# Mutations in a nanobody designed against CcmA

The target is the cell shape determination protein CcmA from Bacteria division WOR-3.

Target sequence: MNKDDKIDSVIGKSTTIHGDVKVNGSIKVDGKVEGNVTSKESALIGKESTVKGNISCRSAVVGGKVQGNINAQDVIEFQSGAEMYGDVVCKGLIVEKGVFFEGNCRMSQETKESNK

Starting nanobody (numbered sequentially): QVQLVESGGGLVQPGGSLRLSCAASGSGILLLRAGWYRQAPGEQRESVASMDGVGSTDYADSVKGRFTISRDNAKNTVALQMNSLKPEDTAVYYCHAEILYRGYVNDYWGQGTQVTVSS

Computed backbone of the complex, before any changes:
């Protein structure tokens, strides 16, 4: 979410990845990913980027196109021009004017605990 | 239809190792928190190890340092490497996962696999 988060990986604008990407920190995607993206912190999907697959992260900022599902443990922010095709799970959702969203959003206020 | 299929249980001597594996079937699924529970006869089911969607782990105190949970998101599998096994680890081990499928999040359980640690 916050751009002050430490970015551990950047996928550049001219890069296409076929496969899964896992980062123990935050990732900025400015290129194309066909596969799953997992970040322990923030996933930043740039305005000209495309992710075709699932995203799992703590928080996400989406400026580009996502085709798949997003699981954010905290907040997802969709910025103007973003396109989302799929379902999202998060605790909070911020949507700027001019976002296209086709899918379902499930929001949780509490962390699930075992009933044992 | 989503199912969890477990494998890897069996009989092992104290100090031995086993690896349990659990695969979620179905397309268009996203595994959230997934992990392993166990239940010995006459006892309540207890959490052994879990991993959330971003790789953060949680372990029962009794297995820390001996058990390691891992997952493969491309194959939708979660595994439990069990080293230095003790007789008190004897139980039926159950795979559990929270899965997003077709707009809904539901809990799924495997049928259980027996782990027996005995000389």
């Amino acid at each position: 979410m916050n751009k002050d988060d430490k970015i551990d990986s950047v996928i550049g604008k001219s890069t296409t990845i076929h496969g899964d990407v896992k980062v123990n920190g935050s990732i900025k995607v400015d290129g194309k990913v066909e596969g799953n993206v997992t970040s322990k912190e923030s996933a930043l999907i740039g305005k000209e980027s495309t992710v075709k697959g699932n995203i799992s992260c703590r928080s996400a900022v989406v400026g580009g196109k996502v085709q798949g599902n997003i699981n954010a443990q905290d907040v997802i922010e969709f910025q103007s021009g973003a396109e989302m095709y799929g379902d999202v799970v998060c605790k909070g959702l911020i949507v700027e004017k001019g976002v296209f969203f086709e899918g379902n959003c499930r929001m949780s206020q509490e962390t699930k605990e075992s009933n044992k | 239809q989503v199912q969890l299929v477990e494998s890897g249980g069996g009989l092992v001597q104290p100090g031995g190792s086993l690896r349990l594996s659990c695969a979620a079937s179905g397309s268009g699924i996203l595994l959230l928190r997934a992990g392993w529970y166990r239940q010995a006869p006459g006892e309540q089911r207890e959490s052994v190890a879990s991993m959330d969607g971003v790789g953060s782990t949680d372990y029962a105190d009794s297995v820390k340092g001996r058990f390691t949970i891992s997952r493969d998101n491309a194959k939708n599998t979660v595994a439990l490497q069990m080293n230095s096994l003790k007789p008190e680890d004897t139980a039926v081990y159950y795979c559990h996962a929270e899965i997003l499928y077709r707009g809904y999040v539901n809990d799924y359980w495997g049928q259980g696999t027996q782990v027996t640690v005995s000389s």

All structures are computed, and each mutation's effect is inferred from the predicted interface rather than measured.

## Round 1: Gly103→Ala + Tyr104→Gly + Asp107→Ser

With these three CDR3 mutations, predicted binding is much weaker. In the starting design, the Gly103 backbone hydrogen-bonds to target Asp87 and Arg106, Tyr104 rests against that arginine, and Asp107 has no steady partner. The variant cannot be placed reliably. Losing the aromatic ring or glycine's conformational freedom could be responsible, and the starting design remains the working design.

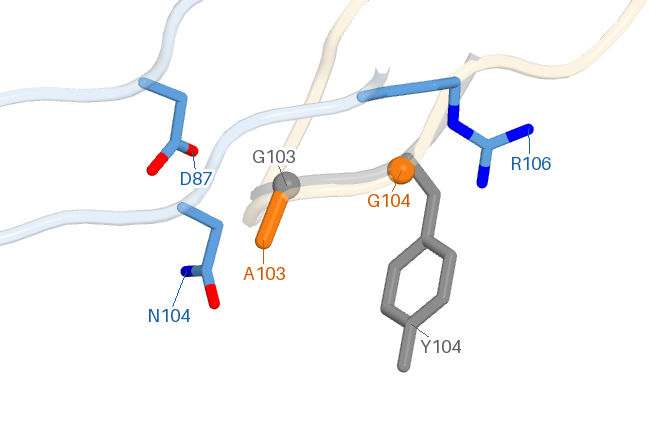
Gly103→Ala and Tyr104→Gly near target Asp87, Asn104 and Arg106, with old side chains gray, new ones orange and target residues blue. Here and below, any dashes link polar atoms that lie close in one sampled model; the text goes by what most predictions agree on, which may be fewer bonds.

## Round 2: Leu32→Asn

This CDR1 mutation is computed to be strongly unfavorable. Leu32 lies against target Asn71, and with asparagine no dependable complex emerges. The two side chains are similar in size, which suggests that leucine's nonpolar surface matters even beside a polar partner.

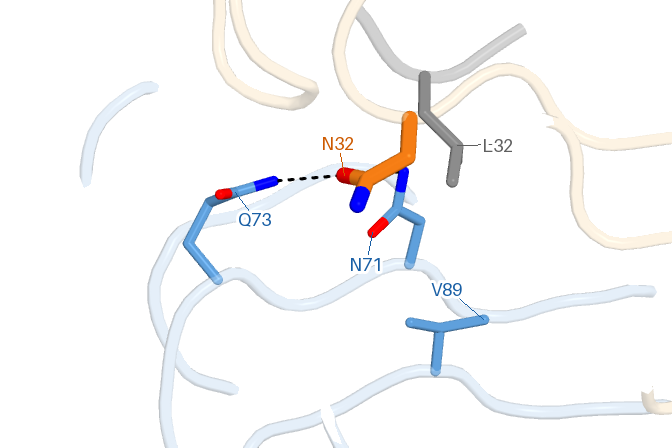
Leu32→Asn near target Asn71, Gln73 and Val89.

## Round 3: Asp107→Ala

Predicted binding is stronger with this CDR3 mutation. Whereas aspartate had no consistent contact, Ala107 forms backbone-to-backbone hydrogen bonds with target Lys112 and Ser114 and touches Glu113. Binder Val54, Glu98 and Tyr108 also gain contacts with target Gln73, Thr111 and Ser114, respectively. Removing a negative charge near Glu113 plausibly lets the two backbones pair. Ala107 enters the working design.

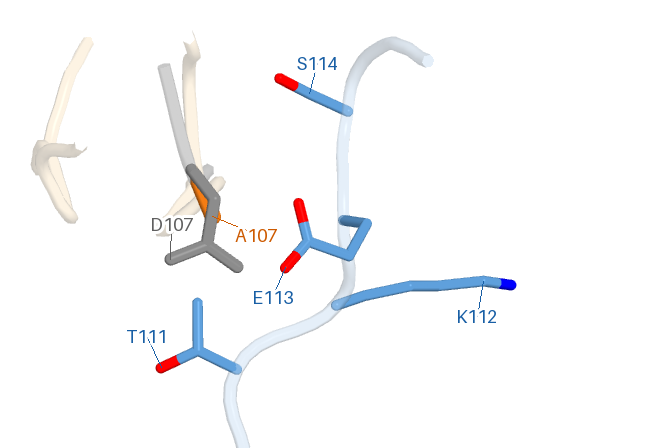
Asp107→Ala beside target residues Thr111 to Ser114.

## Round 4: Val54→Pro + Leu100→Met + Ala107→Asp

The combination is computed to be highly unfavorable, and its binding mode is uncertain. In the working design, CDR2 Val54 nestles among target Ser39, Lys40, Ser56, Cys57 and Gln73, while CDR3 Leu100 meets target Asn69, Asp87 and Val89. Both contacting side chains change and the preceding gain is reversed, so the loss has several possible sources.

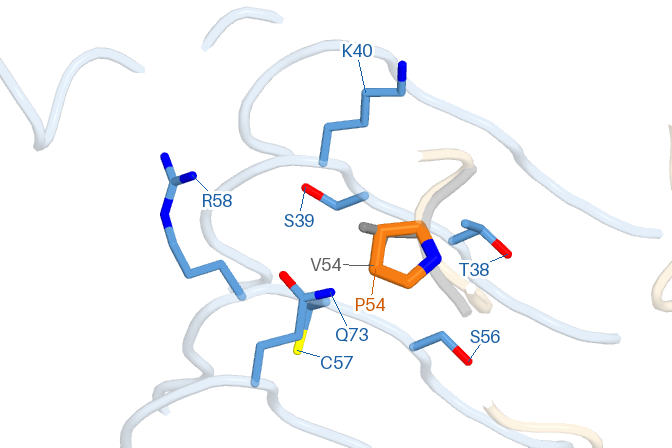
Val54→Pro, overlaid on the earlier pose, near target Ser39, Lys40, Ser56, Cys57 and Gln73.

## Round 5: Val54→Tyr + Gly103→Glu + Asn106→Glu

Predicted binding becomes far weaker, with no trustworthy placement. Tyrosine may overfill the site of Val54, and glutamate at 103 could bring a like charge toward target Asp87. Binder Asn106, which touched target Ser114, also turns acidic. These effects cannot be separated.

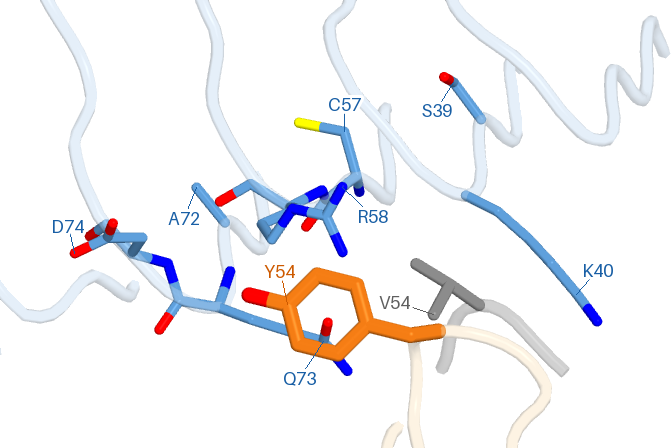
Val54→Tyr, overlaid on the earlier pose, near target Ser39, Lys40, Cys57 and Gln73.

## Round 6: Asn106→Leu

This CDR3 mutation leaves predicted binding essentially unchanged. Leucine keeps the contact with target Ser114 and adds Lys112, while binder Val105 reaches target Arg106. The extra packing brings no clear benefit, and the working design keeps Asn106.

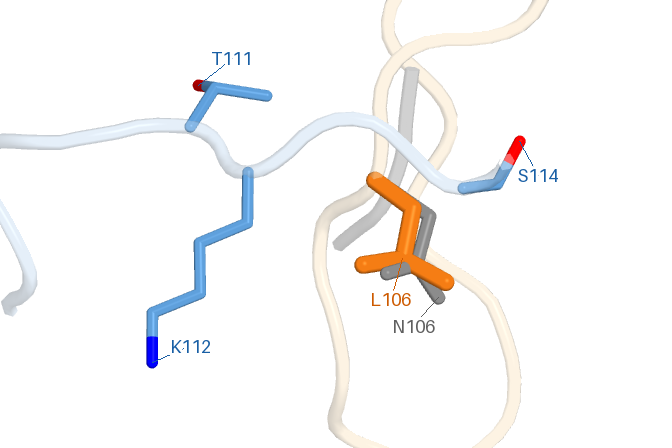
Asn106→Leu near target Thr111, Lys112 and Ser114.

## Round 7: Ile29→His

Histidine at this CDR1 position is computed to be markedly unfavorable. The Ile29 backbone hydrogen-bonds to target Asn54, which His29 only grazes. Binder Tyr104 also loses its contact with target Arg106, although Val105 gains one. Because the lost hydrogen bond involves the backbone, an aliphatic side chain may help indirectly by shaping the loop.

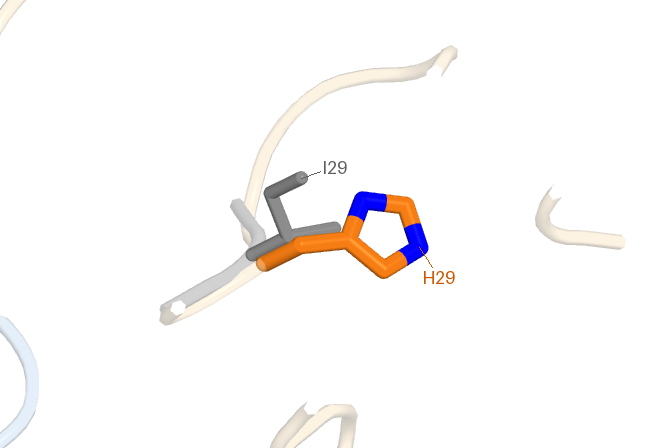
Ile29→His, with no target residue close enough to be drawn.

## Round 8: Asn106→Arg

The mutation is computed to be roughly neutral. Arginine touches target Ser114 just as asparagine does, and forms no salt bridge with Glu113. Together with the leucine result, this suggests a tolerant position. The working design is unchanged.

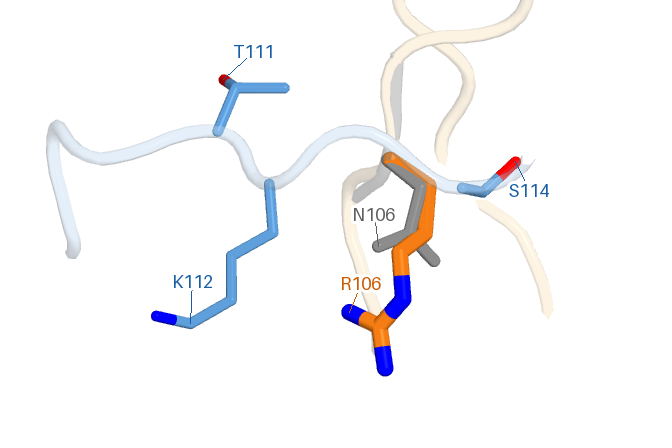
Asn106→Arg near target Thr111, Lys112 and Ser114.

## Round 9: Leu100→Trp + Ala107→His + Tyr108→Thr

These CDR3 mutations give much weaker predicted binding and an unresolved binding mode. Tryptophan may crowd the site of Leu100 beside target Val89, histidine could disturb the backbone pairing at 107, and threonine removes the ring that meets target Ser114. No single cause is isolated.

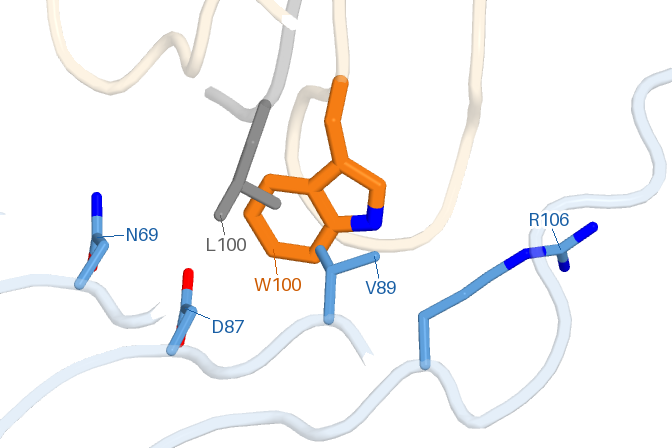
Leu100→Trp near target Asn69, Asp87, Val89 and Arg106.

## Round 10: Gly28→Gln + Asp52→Tyr + Val54→Glu

Together these are computed to be very unfavorable, and the nanobody finds no convincing position. Previously, CDR1 Gly28 brushed target Asn69 and CDR2 Asp52 hydrogen-bonded to target Gln73. Added bulk at either position, or a charge in the snug site of Val54, could explain the loss.

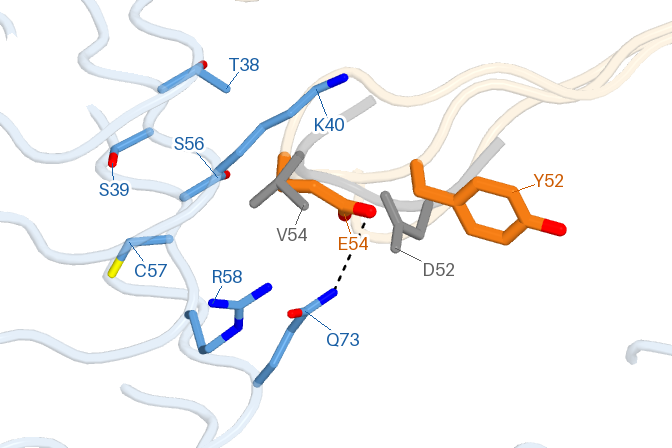
Val54→Glu and Asp52→Tyr near target Ser39, Lys40, Ser56, Cys57 and Gln73.

## Round 11: Ile29→Asp + Leu32→Ser + Tyr104→Phe

Predicted binding is again far weaker, and the complex is poorly defined. Two aliphatic CDR1 residues, which contacted target Asn54 and Asn71, become polar, echoing rounds 2 and 7. Phenylalanine retains a ring that could meet target Arg106, but its own effect is unknown.

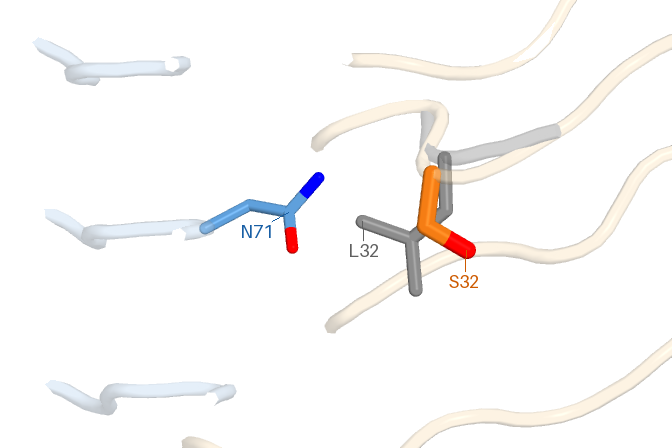
Leu32→Ser, overlaid on the earlier pose, near target Asn71.

## Round 12: Leu30→Val + Gly53→Leu + Arg102→Ile

This set is computed to be strongly unfavorable, yielding no reliable arrangement. CDR1 Leu30 spans target Asn54, Asn69 and Asn71, perhaps too wide a reach for valine. Leucine may be too bulky for CDR2 position 53, where glycine skims target Thr38, Ser56 and Asn71. CDR3 Arg102 had only marginal contact with target Asp87.

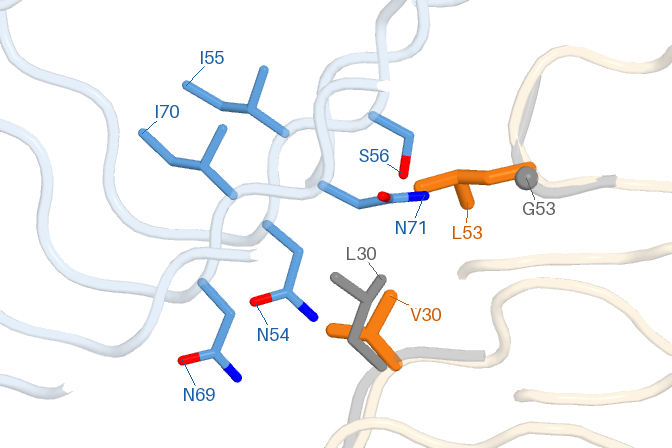
Leu30→Val and Gly53→Leu, overlaid on the earlier pose, near target Asn54, Ser56, Asn69 and Asn71.

## Round 13: Asp52→Thr + Val54→Pro + Tyr108→Gln

Much weaker binding is predicted, with the docking left uncertain. The mutations replace the binder's hydrogen-bond partner for target Gln73, the closely surrounded valine and the ring beside target Ser114. Proline may distort CDR2, though it has appeared only in combinations.

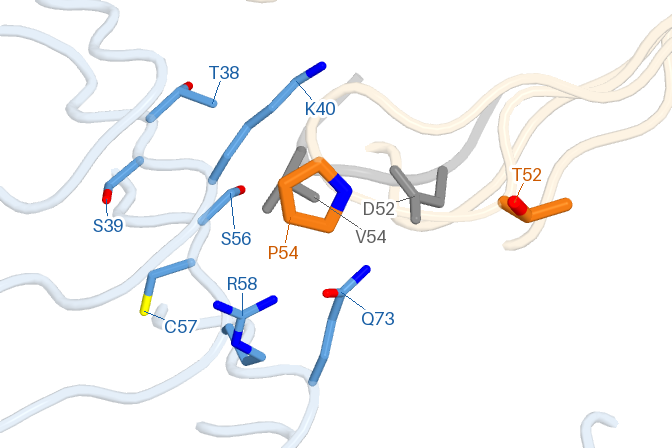
Val54→Pro and Asp52→Thr, overlaid on the earlier pose, near target Ser39, Lys40, Ser56, Cys57 and Gln73.

## Round 14: Gly28→Leu

On its own, this mutation is computed to be highly unfavorable, and no credible complex results. Glycine's faint contact with target Asn69 does not explain so large an effect. CDR1 may need a backbone conformation that glycine adopts most readily.

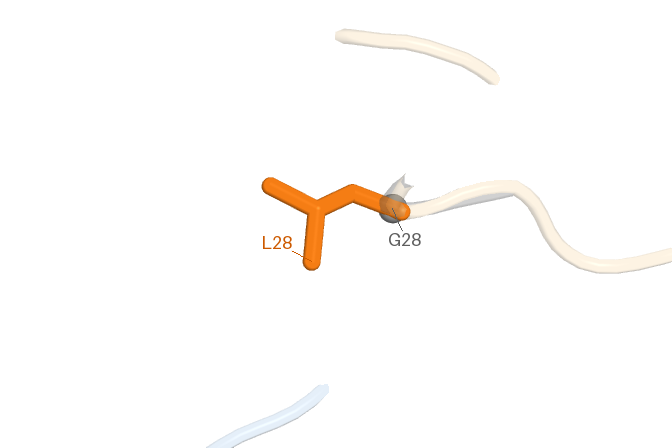
Gly28→Leu, with no target residue close enough to be drawn.

## Round 15: Ile29→Leu + Ser56→Asp + Asn106→Trp

Predicted binding is stronger with this combination. Leu29 preserves the backbone hydrogen bond to target Asn54. In CDR2, Asp56 forms a salt bridge with target Lys40, where serine had no lasting contact. Trp106 lies against target Lys112, whereas asparagine touched Ser114.

Elsewhere, binder Leu30 reaches target Ile70, Tyr104 meets target Lys112, and Val105 pairs its backbone with that lysine's, while Trp109 loses a hydrogen bond to target Glu113. Charge complementarity and longer backbone pairing may both help, but no mutation can be credited individually. All three join the working design.

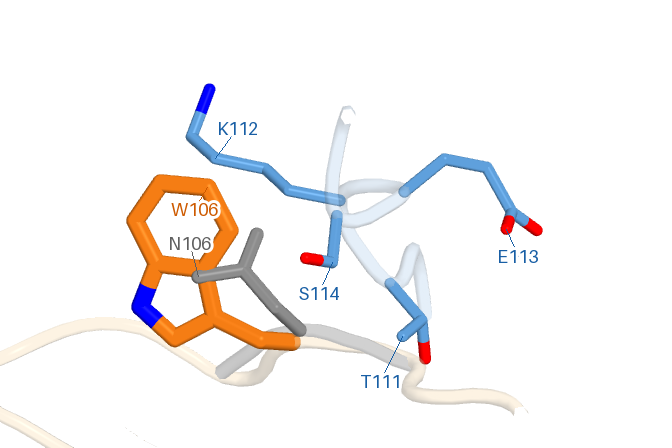
Asn106→Trp beside target residues Thr111 to Ser114.

## Round 16: Gly53→Ser

This CDR2 mutation is computed to be favorable. Ser53 hydrogen-bonds to target Asn71, which glycine only skimmed. Binder Tyr104 gains a hydrogen bond to target Arg106, and Ala107 loses its packing against target Glu113. A small polar side chain appears to suit a space that leucine may have crowded. Ser53 is carried forward.

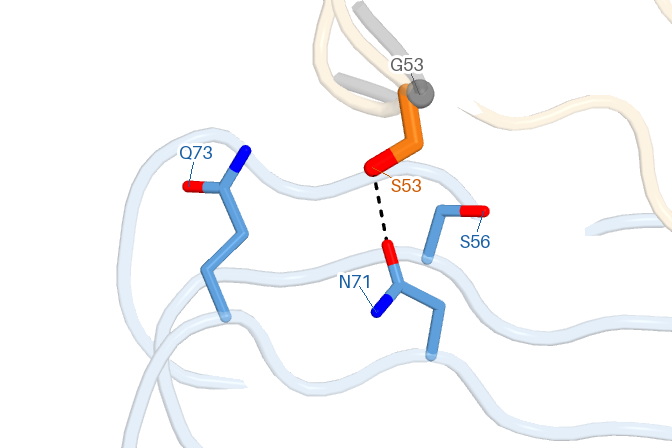
Gly53→Ser near target Ser56, Asn71 and Gln73.

## Round 17: Val54→His

Predicted binding is far weaker with histidine, and the variant has no well-defined placement. The site formed by target Ser39, Lys40, Ser56, Cys57 and Gln73 apparently favors compact, branched valine over a larger polar ring. This fits the losses with proline, tyrosine and glutamate, although only histidine is tested alone. Val54 stays.

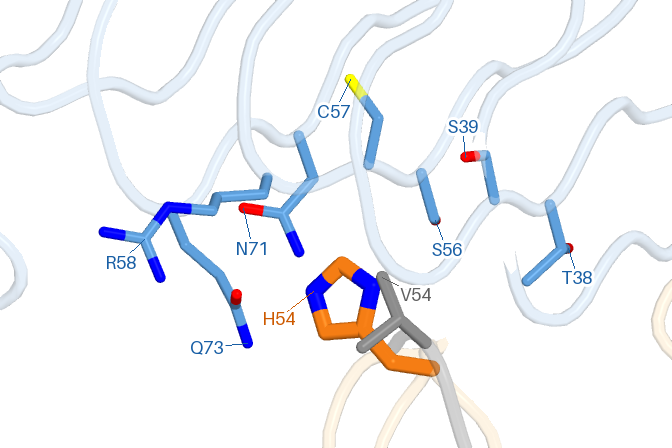
Val54→His near target Ser39, Ser56, Cys57 and Gln73.

## Final design

The best design is that of round 16, carrying Ile29→Leu + Gly53→Ser + Ser56→Asp + Asn106→Trp + Ala107 in place of Asp107. Its predicted binding is much stronger than that of the starting nanobody, and the modelled interface is moderately confident.

Final sequence: QVQLVESGGGLVQPGGSLRLSCAASGSGLLLLRAGWYRQAPGEQRESVASMDSVGDTDYADSVKGRFTISRDNAKNTVALQMNSLKPEDTAVYYCHAEILYRGYVWAYWGQGTQVTVSS

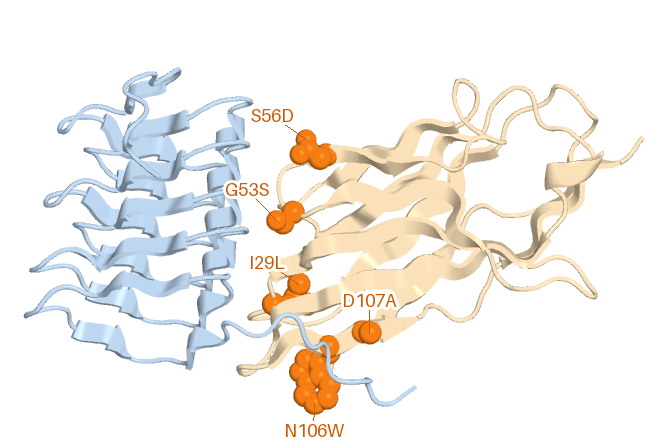
The final complex, with the target pale blue, the binder pale orange and side chains that differ from the start as orange spheres.

## What the predictions favor against CcmA

On the target strands bearing Asn54, Asn69, Asn71 and Val89, the predictions favor aliphatic binder residues: leucine at 30, 32 and 100, and leucine or isoleucine at 29. Gly28 is best retained, and its backbone hydrogen-bonds to target Asn69 in the final model.

In CDR2, they favor valine at 54 and a small hydrogen-bonding residue at 53 facing target Asn71. Aspartates at 52 and 56 pair with target Gln73 and Lys40, though neither is tested alone. Framework Asn73 and Ala74, never varied, hydrogen-bond to target Thr38 and Asp20.

In CDR3, the modelled interface uses the Gly103 backbone at target Asp87 and Arg106, Tyr104 against that arginine, and the backbones of Val105 and Ala107 along target Lys112 to Ser114. Alanine is preferred to aspartate at 107, while binder position 106 accepts varied side chains.

The clearest things to avoid are leucine at 28, histidine at 29 or 54, and asparagine at 32, each computed to be strongly unfavorable by itself. Bulky residues at 53 and 100 are also suspect, but that evidence comes only from combined mutations.